Designing a minibinder against a CdiI immunity protein

A tryptophan stood out on the target surface, with a leucine beside it, a run of acidic residues just before it and an arginine nearby. The target was a CdiI immunity protein domain-containing protein from Burkholderiaceae, and the design facing it was a helical minibinder of 91 residues.

Target sequence: MISQSHYPNLDSLIRGYFNEDFDLWGNTVAEVLCCFKEENDPVIHTLVATEIERFKRNHSANLDKSFEKIYGLYVDPEPWGHSTVSFLEELKRLLRE

Starting binder: SPEYNEEGVEEAERVAEEAEELAEELAQMDYDDEELDEAIEEGREVLADLREAILVARAIGAPNIEAALLKIFPQLNVIVDQLWDRRRARQ

Predicted structure:
Amino acid sequence: MISQSHYPNLDSLIRGYFNEDFDLWGNTVAEVLCCFKEENDPVIHTLVATEIERFKRNHSANLDKSFEKIYGLYVDPEPWGHSTVSFLEELKRLLRE
Amino acid sequence: SPEYNEEGVEEAERVAEEAEELAEELAQMDYDDEELDEAIEEGREVLADLREAILVARAIGAPNIEAALLKIFPQLNVIVDQLWDRRRARQ
Repeated sequence: MISQSHYPNLDSLIRGYFNEDFDLWGNTVAEVLCCFKEENDPVIHTLVATEIERFKRNHSANLDKSFEKIYGLYVDPEPWGHSTVSFLEELKRLLRE
Repeated sequence: SPEYNEEGVEEAERVAEEAEELAEELAQMDYDDEELDEAIEEGREVLADLREAILVARAIGAPNIEAALLKIFPQLNVIVDQLWDRRRARQ
């Protein structure tokens, strides 16, 4: 059995854009996400949004700790002015615009 | 100055080509532990070169080159990060 990411498109967004070099794309969540959206097909935007919903559902009992475990090496929502849930909702909202 | 802008563009193009070639090579990798460590190191070095090239392209006003570099950076970064995942899994 080959181990694979449960959230492959969300991984691409966070690992590729919301990392220590995020300033290359912008200084706000909206600015950084705009660059991701420009480089990826609208079907990918929908897939990420769906994966965010699945992540929240699968980790509802320990969302903050699960997000930190999986993505904490790349992003901490607090300096962006967000809780974990508000960060994920903001990404989802921007992806659907 | 046109002269140093041209040199900056040429260097940025060289970095972009190197990064594209490395991303393709690393994406197809099945390496032992030592080769994996070397690949991660090379990837991190090229990512640093990409960051500098992006900043130079901005400073000299070369938006086409800047856009190309910004496109490859996240692609290579994800690949290098995946190599890190494999390295940690072997520990």

Every structure and every effect on binding here was predicted by computer, and none was measured.

At the start, the binder's second helix met target Asp21, Asp23 and Leu24, while its third helix ran past target Trp25 toward Arg15 and Tyr74. Each mutant was made from the best design so far, which I'll call the current lead, and compared with it.

We begin with the binder mutations p.Lys71Arg and p.Asp85Ala, which together were predicted to weaken binding. Arginine kept the lysine's contact with target Glu39 and added a salt bridge, while alanine gave up the salt bridge to target Arg15. The loss may have outweighed the gain, but neither mutation was tested alone.

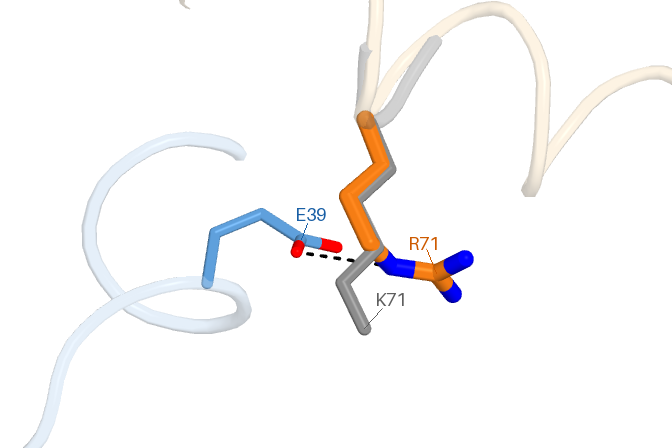
Binder p.Lys71Arg beside target Glu39, with the old side chain in gray, the new one in orange and target residues in blue. Only one of the repeated predictions is pictured each time, with dashes for its possible hydrogen bonds; a bond that most other predictions lack is treated as absent in the text.

With p.Lys71Ile, predicted affinity fell. Isoleucine still rested against target Glu39, as lysine had, but a hydrocarbon side chain was probably a poorer neighbor for that acid.

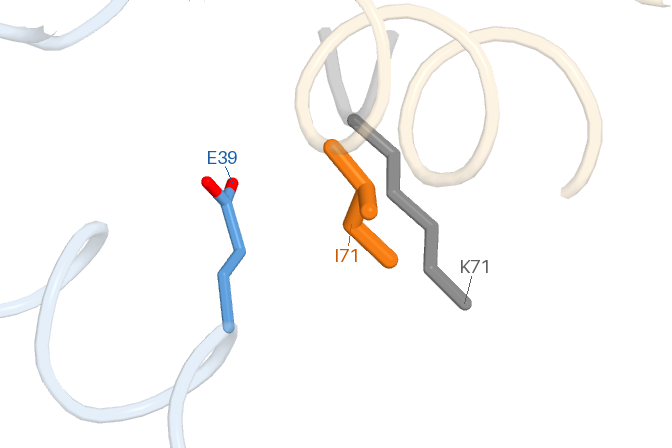
Binder p.Lys71Ile beside target Glu39.

Next came p.Arg58Glu with p.Asp81Met, and this mutant ranked far lower. Binder Arg58 had hydrogen-bonded to the backbone of target Leu24, and binder Asp81 had made a salt bridge to target Arg15 and a hydrogen bond to target Tyr74. The mutant could not be placed reliably on the target, so I can only infer that losing this polar chemistry mattered.

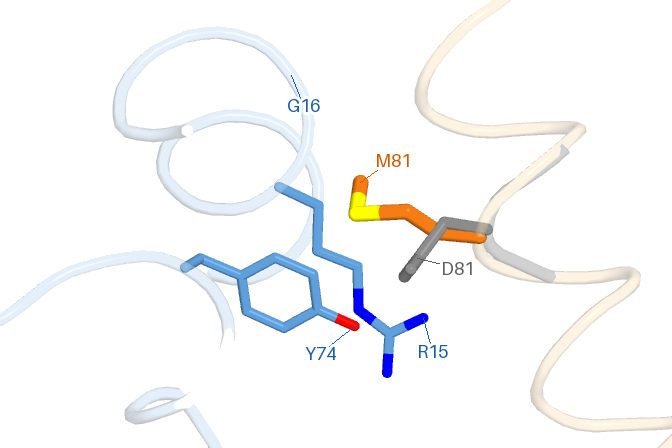
Binder p.Asp81Met, overlaid on the earlier pose, with target Arg15, Gly16 and Tyr74.

The mutation p.Arg51Asn was predicted to diminish binding greatly. Arginine had bridged to target Asp21 and Asp23 while lying against Leu24. No dependable binding mode emerged with asparagine, which is neutral and was probably too short to engage the two acids.

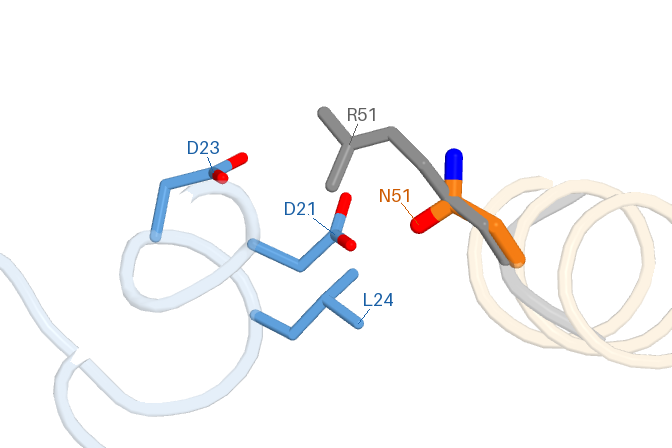
Binder p.Arg51Asn, overlaid on the earlier pose, with target Asp21, Asp23 and Leu24.

For p.Asp81Asn, predicted affinity fell steeply. Asparagine has nearly the shape of aspartate but cannot form its salt bridge to target Arg15, and the arrangement of the complex became uncertain. That suggested the negative charge itself was important here.

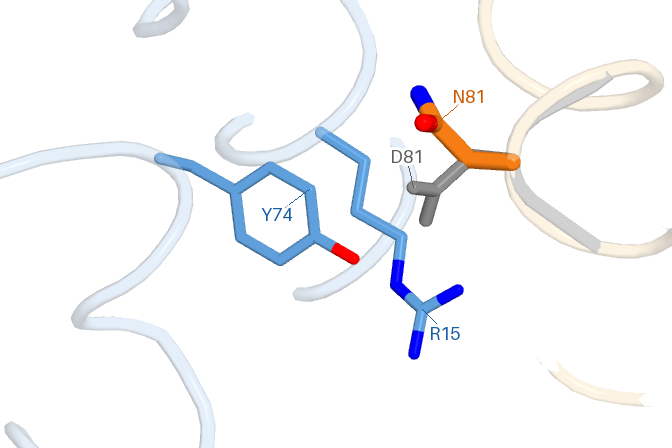
Binder p.Asp81Asn, overlaid on the earlier pose, with target Arg15 and Tyr74.

The p.Arg58Leu mutant ranked far below the current lead. A leucine side chain cannot donate the hydrogen bond that arginine gave to the backbone of target Leu24, which may be why no convincing complex was found.

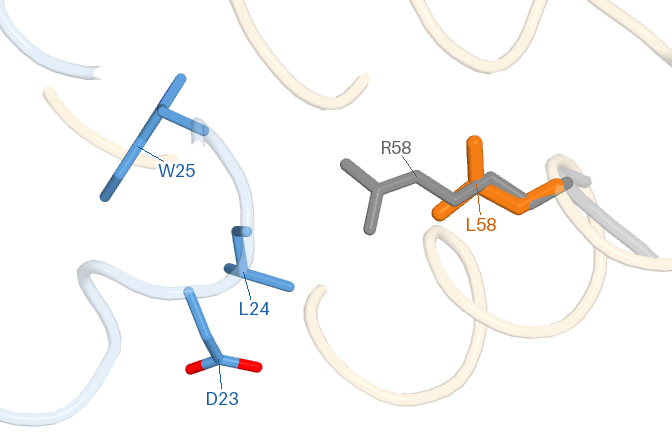
Binder p.Arg58Leu, overlaid on the earlier pose, with target Asp23, Leu24 and Trp25.

On the third helix, p.Leu70Phe was predicted to weaken binding severely. Leucine had nestled against target Trp25, whereas the mutant's placement was unreliable. Perhaps the larger, rigid ring did not fit beside the tryptophan.

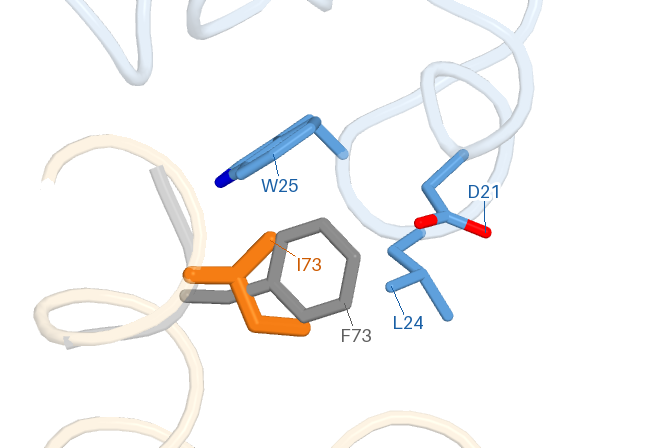
Binder p.Phe73Ile with target Asp21, Leu24 and Trp25.

Taken in its proper order, the mutant just before that one was p.Phe73Ile, and it ranked lower. Phenylalanine had spanned target Asp21, Leu24 and Trp25, but the smaller isoleucine reached only Trp25. Binder Asn77 also lost its hydrogen bond to target Arg15, and binder Asp81 its salt bridge. Neither it nor the p.Leu70Phe mutant that followed was carried forward.

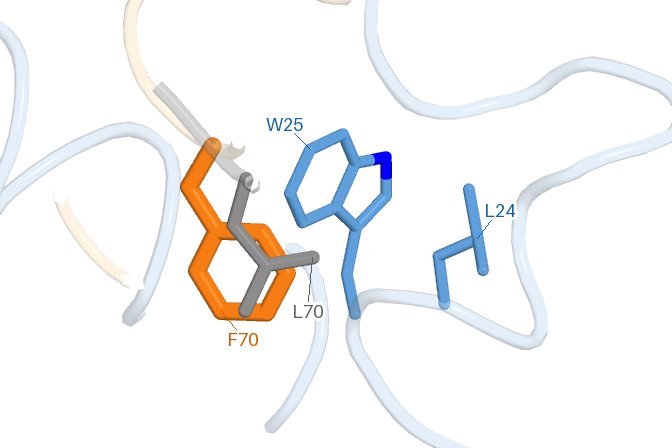
Binder p.Leu70Phe with target Leu24 and Trp25.

Combining p.Ile54Lys with p.Arg58His sent predicted affinity sharply down. Both original residues had held target Leu24, one by nonpolar contact and the other through its backbone. A charge against the leucine or histidine's shorter reach could have been responsible, but there was no trustworthy structure to inspect.

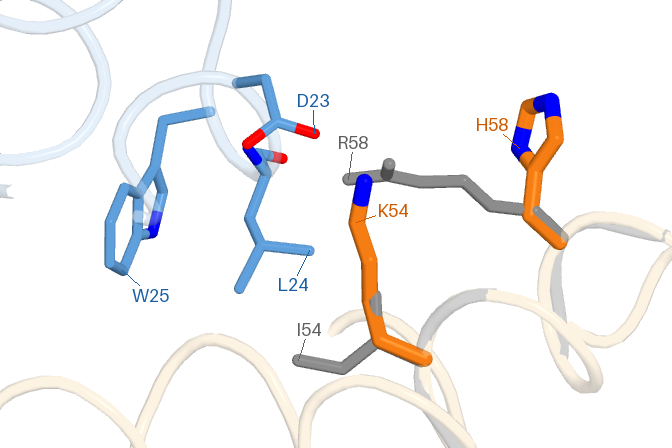
Binder p.Ile54Lys and p.Arg58His, overlaid on the earlier pose, with target Asp23, Leu24 and Trp25.

The mutation p.Asn77His was predicted to boost binding greatly, and this mutant replaced the starting design as the current lead. Histidine kept the asparagine's hydrogen bond to the backbone of target Arg15 and also settled against target Asn19 and Tyr74. Its ring seemed to fill more of this polar site without sacrificing hydrogen bonding.

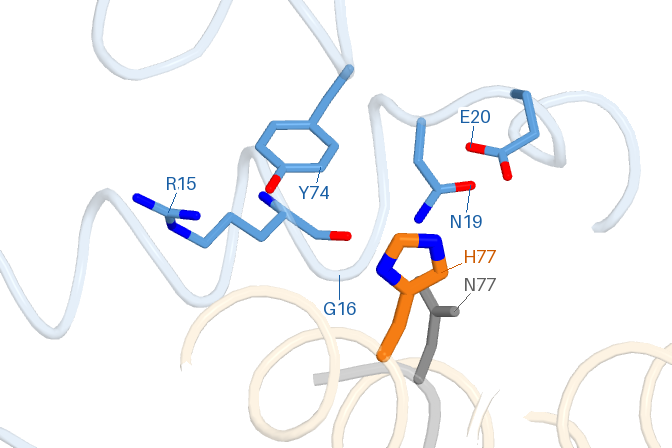
Binder p.Asn77His with target Arg15, Gly16, Asn19, Glu20 and Tyr74.

Adding p.Arg86Glu left predicted affinity about the same, so it was not kept. Arginine had only grazed target Met1 and Ile2, and glutamate only grazed Met1 and Ser3. Charge apparently mattered little at this edge.

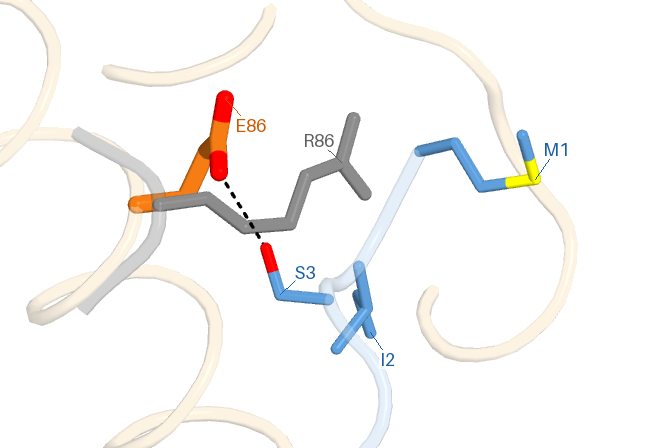
Binder p.Arg86Glu with target Met1, Ile2 and Ser3.

Then came p.Phe73Ile with p.Trp84Glu, a pair predicted to strengthen binding, and both joined His77 in the current lead. Isoleucine merely brushed target Asp21, Leu24 and Trp25, where phenylalanine had sat closely, and binder position 84 hardly met target Tyr74 before or after. Elsewhere, binder Arg44 gained a salt bridge to target Glu20, and binder His77 exchanged its backbone hydrogen bond for bonds to target Asn19 and Asp21.

Those polar contacts may explain the gain. Remember, though, that p.Phe73Ile alone had ranked lower before His77 arrived, and p.Trp84Glu was never tested alone, so neither can take the credit.

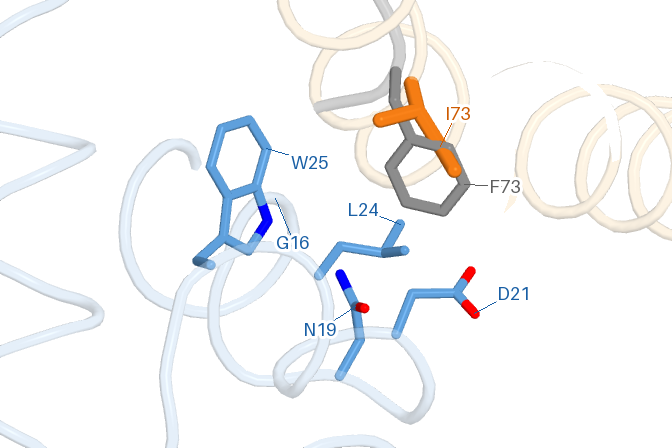
Binder p.Phe73Ile with target Gly16, Asn19, Asp21, Leu24 and Trp25.

A mutant carrying p.Arg51Lys and p.Ile54Ser ranked lower. Lysine kept the salt bridge to target Asp21 but not the one to Asp23, and serine retained little of the isoleucine's contact with target Leu24. Binder His77 also lost its hydrogen bond to target Asn19. New contacts elsewhere, including binder Leu83 against target Ile2, apparently did not compensate.

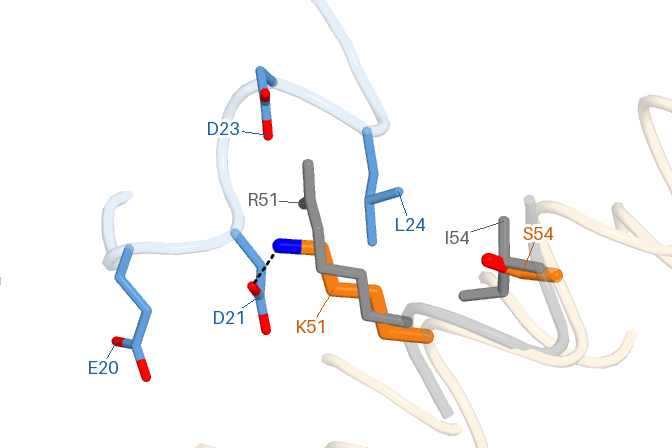
Binder p.Arg51Lys and p.Ile54Ser with target Glu20, Asp21, Asp23 and Leu24.

With p.Asp81Glu, predicted affinity hardly moved, and the current lead stayed. Like the aspartate in that design, glutamate lay against target Arg15 and Tyr74 and made a backbone hydrogen bond to the tyrosine. It came close to the like charge of target Glu20, yet the longer acid seemed acceptable.

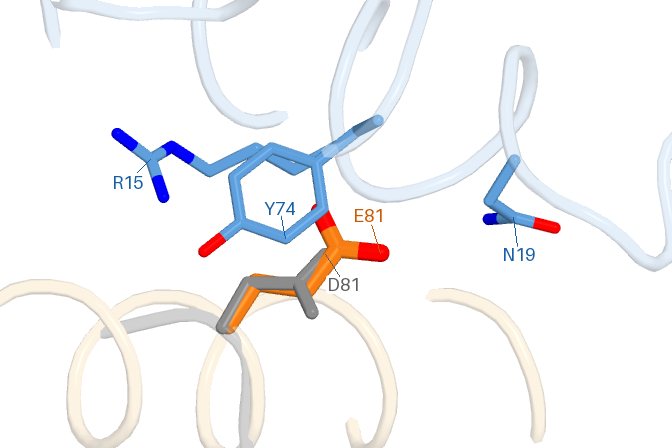
Binder p.Asp81Glu with target Arg15, Asn19 and Tyr74.

On the second helix, p.Glu52Val ranked about level and was set aside. Neither side chain made lasting contact with the target, which fitted the outcome.

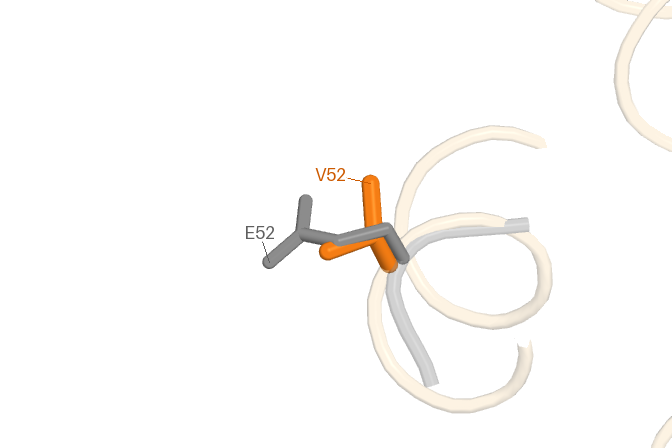
Binder p.Glu52Val, with no target residue near enough to be drawn.

The mutation p.Asp85Tyr left predicted binding essentially unchanged and was not adopted. It traded a salt bridge to target Arg15 for contact with target Lys69 and Ile70. Meanwhile, binder Asp81 took up a salt bridge to Arg15, and binder Gln82 engaged target Asp11 and Arg15, so gains and losses may have balanced.

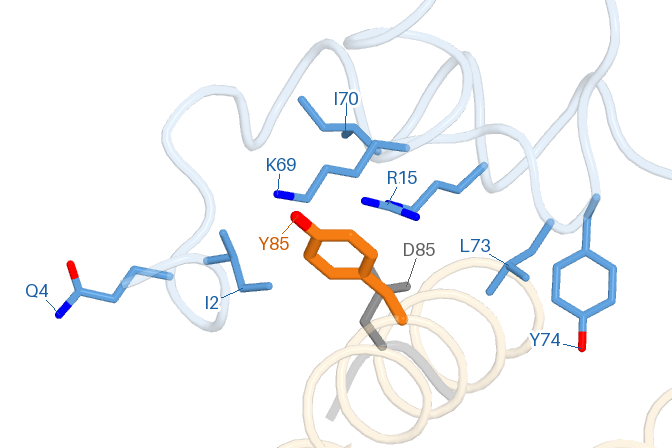
Binder p.Asp85Tyr with target residues including Arg15, Lys69, Ile70, Leu73 and Tyr74.

For p.His77Val, predicted affinity fell a long way. Valine could not reproduce the histidine's hydrogen bonds to target Asn19 and Asp21, and only skimmed Arg15 and Asn19. The binder shifted, and its Arg44 and Arg51 lost their salt bridges to target Glu20 and Asp23, respectively. Histidine had probably helped position the wider interface.

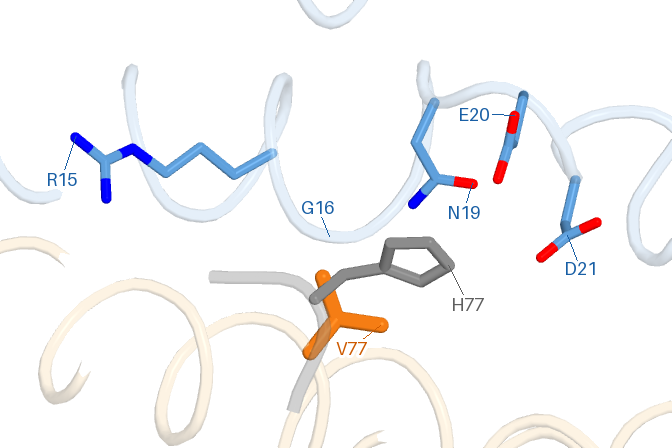
Binder p.His77Val with target Arg15, Gly16, Asn19, Glu20 and Asp21.

The best design overall therefore carried p.Phe73Ile, p.Asn77His and p.Trp84Glu. It ranked far higher than the start, and its interface was predicted with confidence.

Final binder: SPEYNEEGVEEAERVAEEAEELAEELAQMDYDDEELDEAIEEGREVLADLREAILVARAIGAPNIEAALLKIIPQLHVIVDQLEDRRRARQ

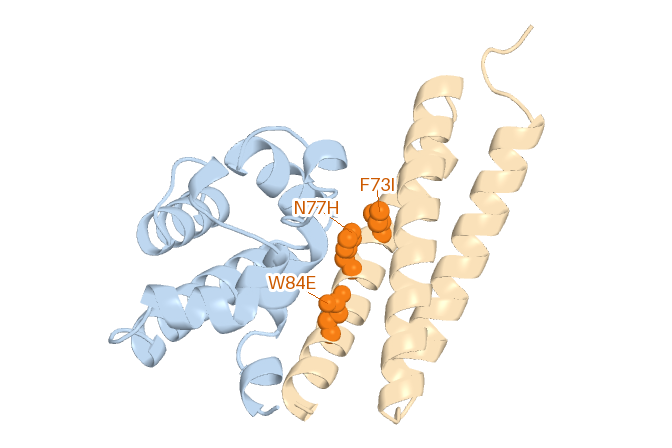
The whole final complex, with the target in pale blue, the binder in pale orange and the side chains that differ from the start as orange spheres.

So what did this target want from a binder? On the binder's second helix, the predictions favored Arg51 reaching both target Asp21 and Asp23, and Arg58 bonding to the backbone of target Leu24. The best design also had a nonpolar Ile54 against that leucine and Arg44 paired with target Glu20, though neither was tested alone. On the third helix, they favored His77 bonding to target Asn19 and Asp21, Leu70 against target Trp25, Lys71 beside target Glu39, and an acid at position 81 next to target Arg15.

The predictions tolerated the substitutions tried at binder positions 52 and 86, and tyrosine at 85, while the verdict on isoleucine at 73 depended on the accompanying mutations. They argued against shorter, uncharged replacements for the arginines at 51 and 58, a bulky ring at 70, an aliphatic side chain at 71 or 77, and the loss of the negative charge at 81.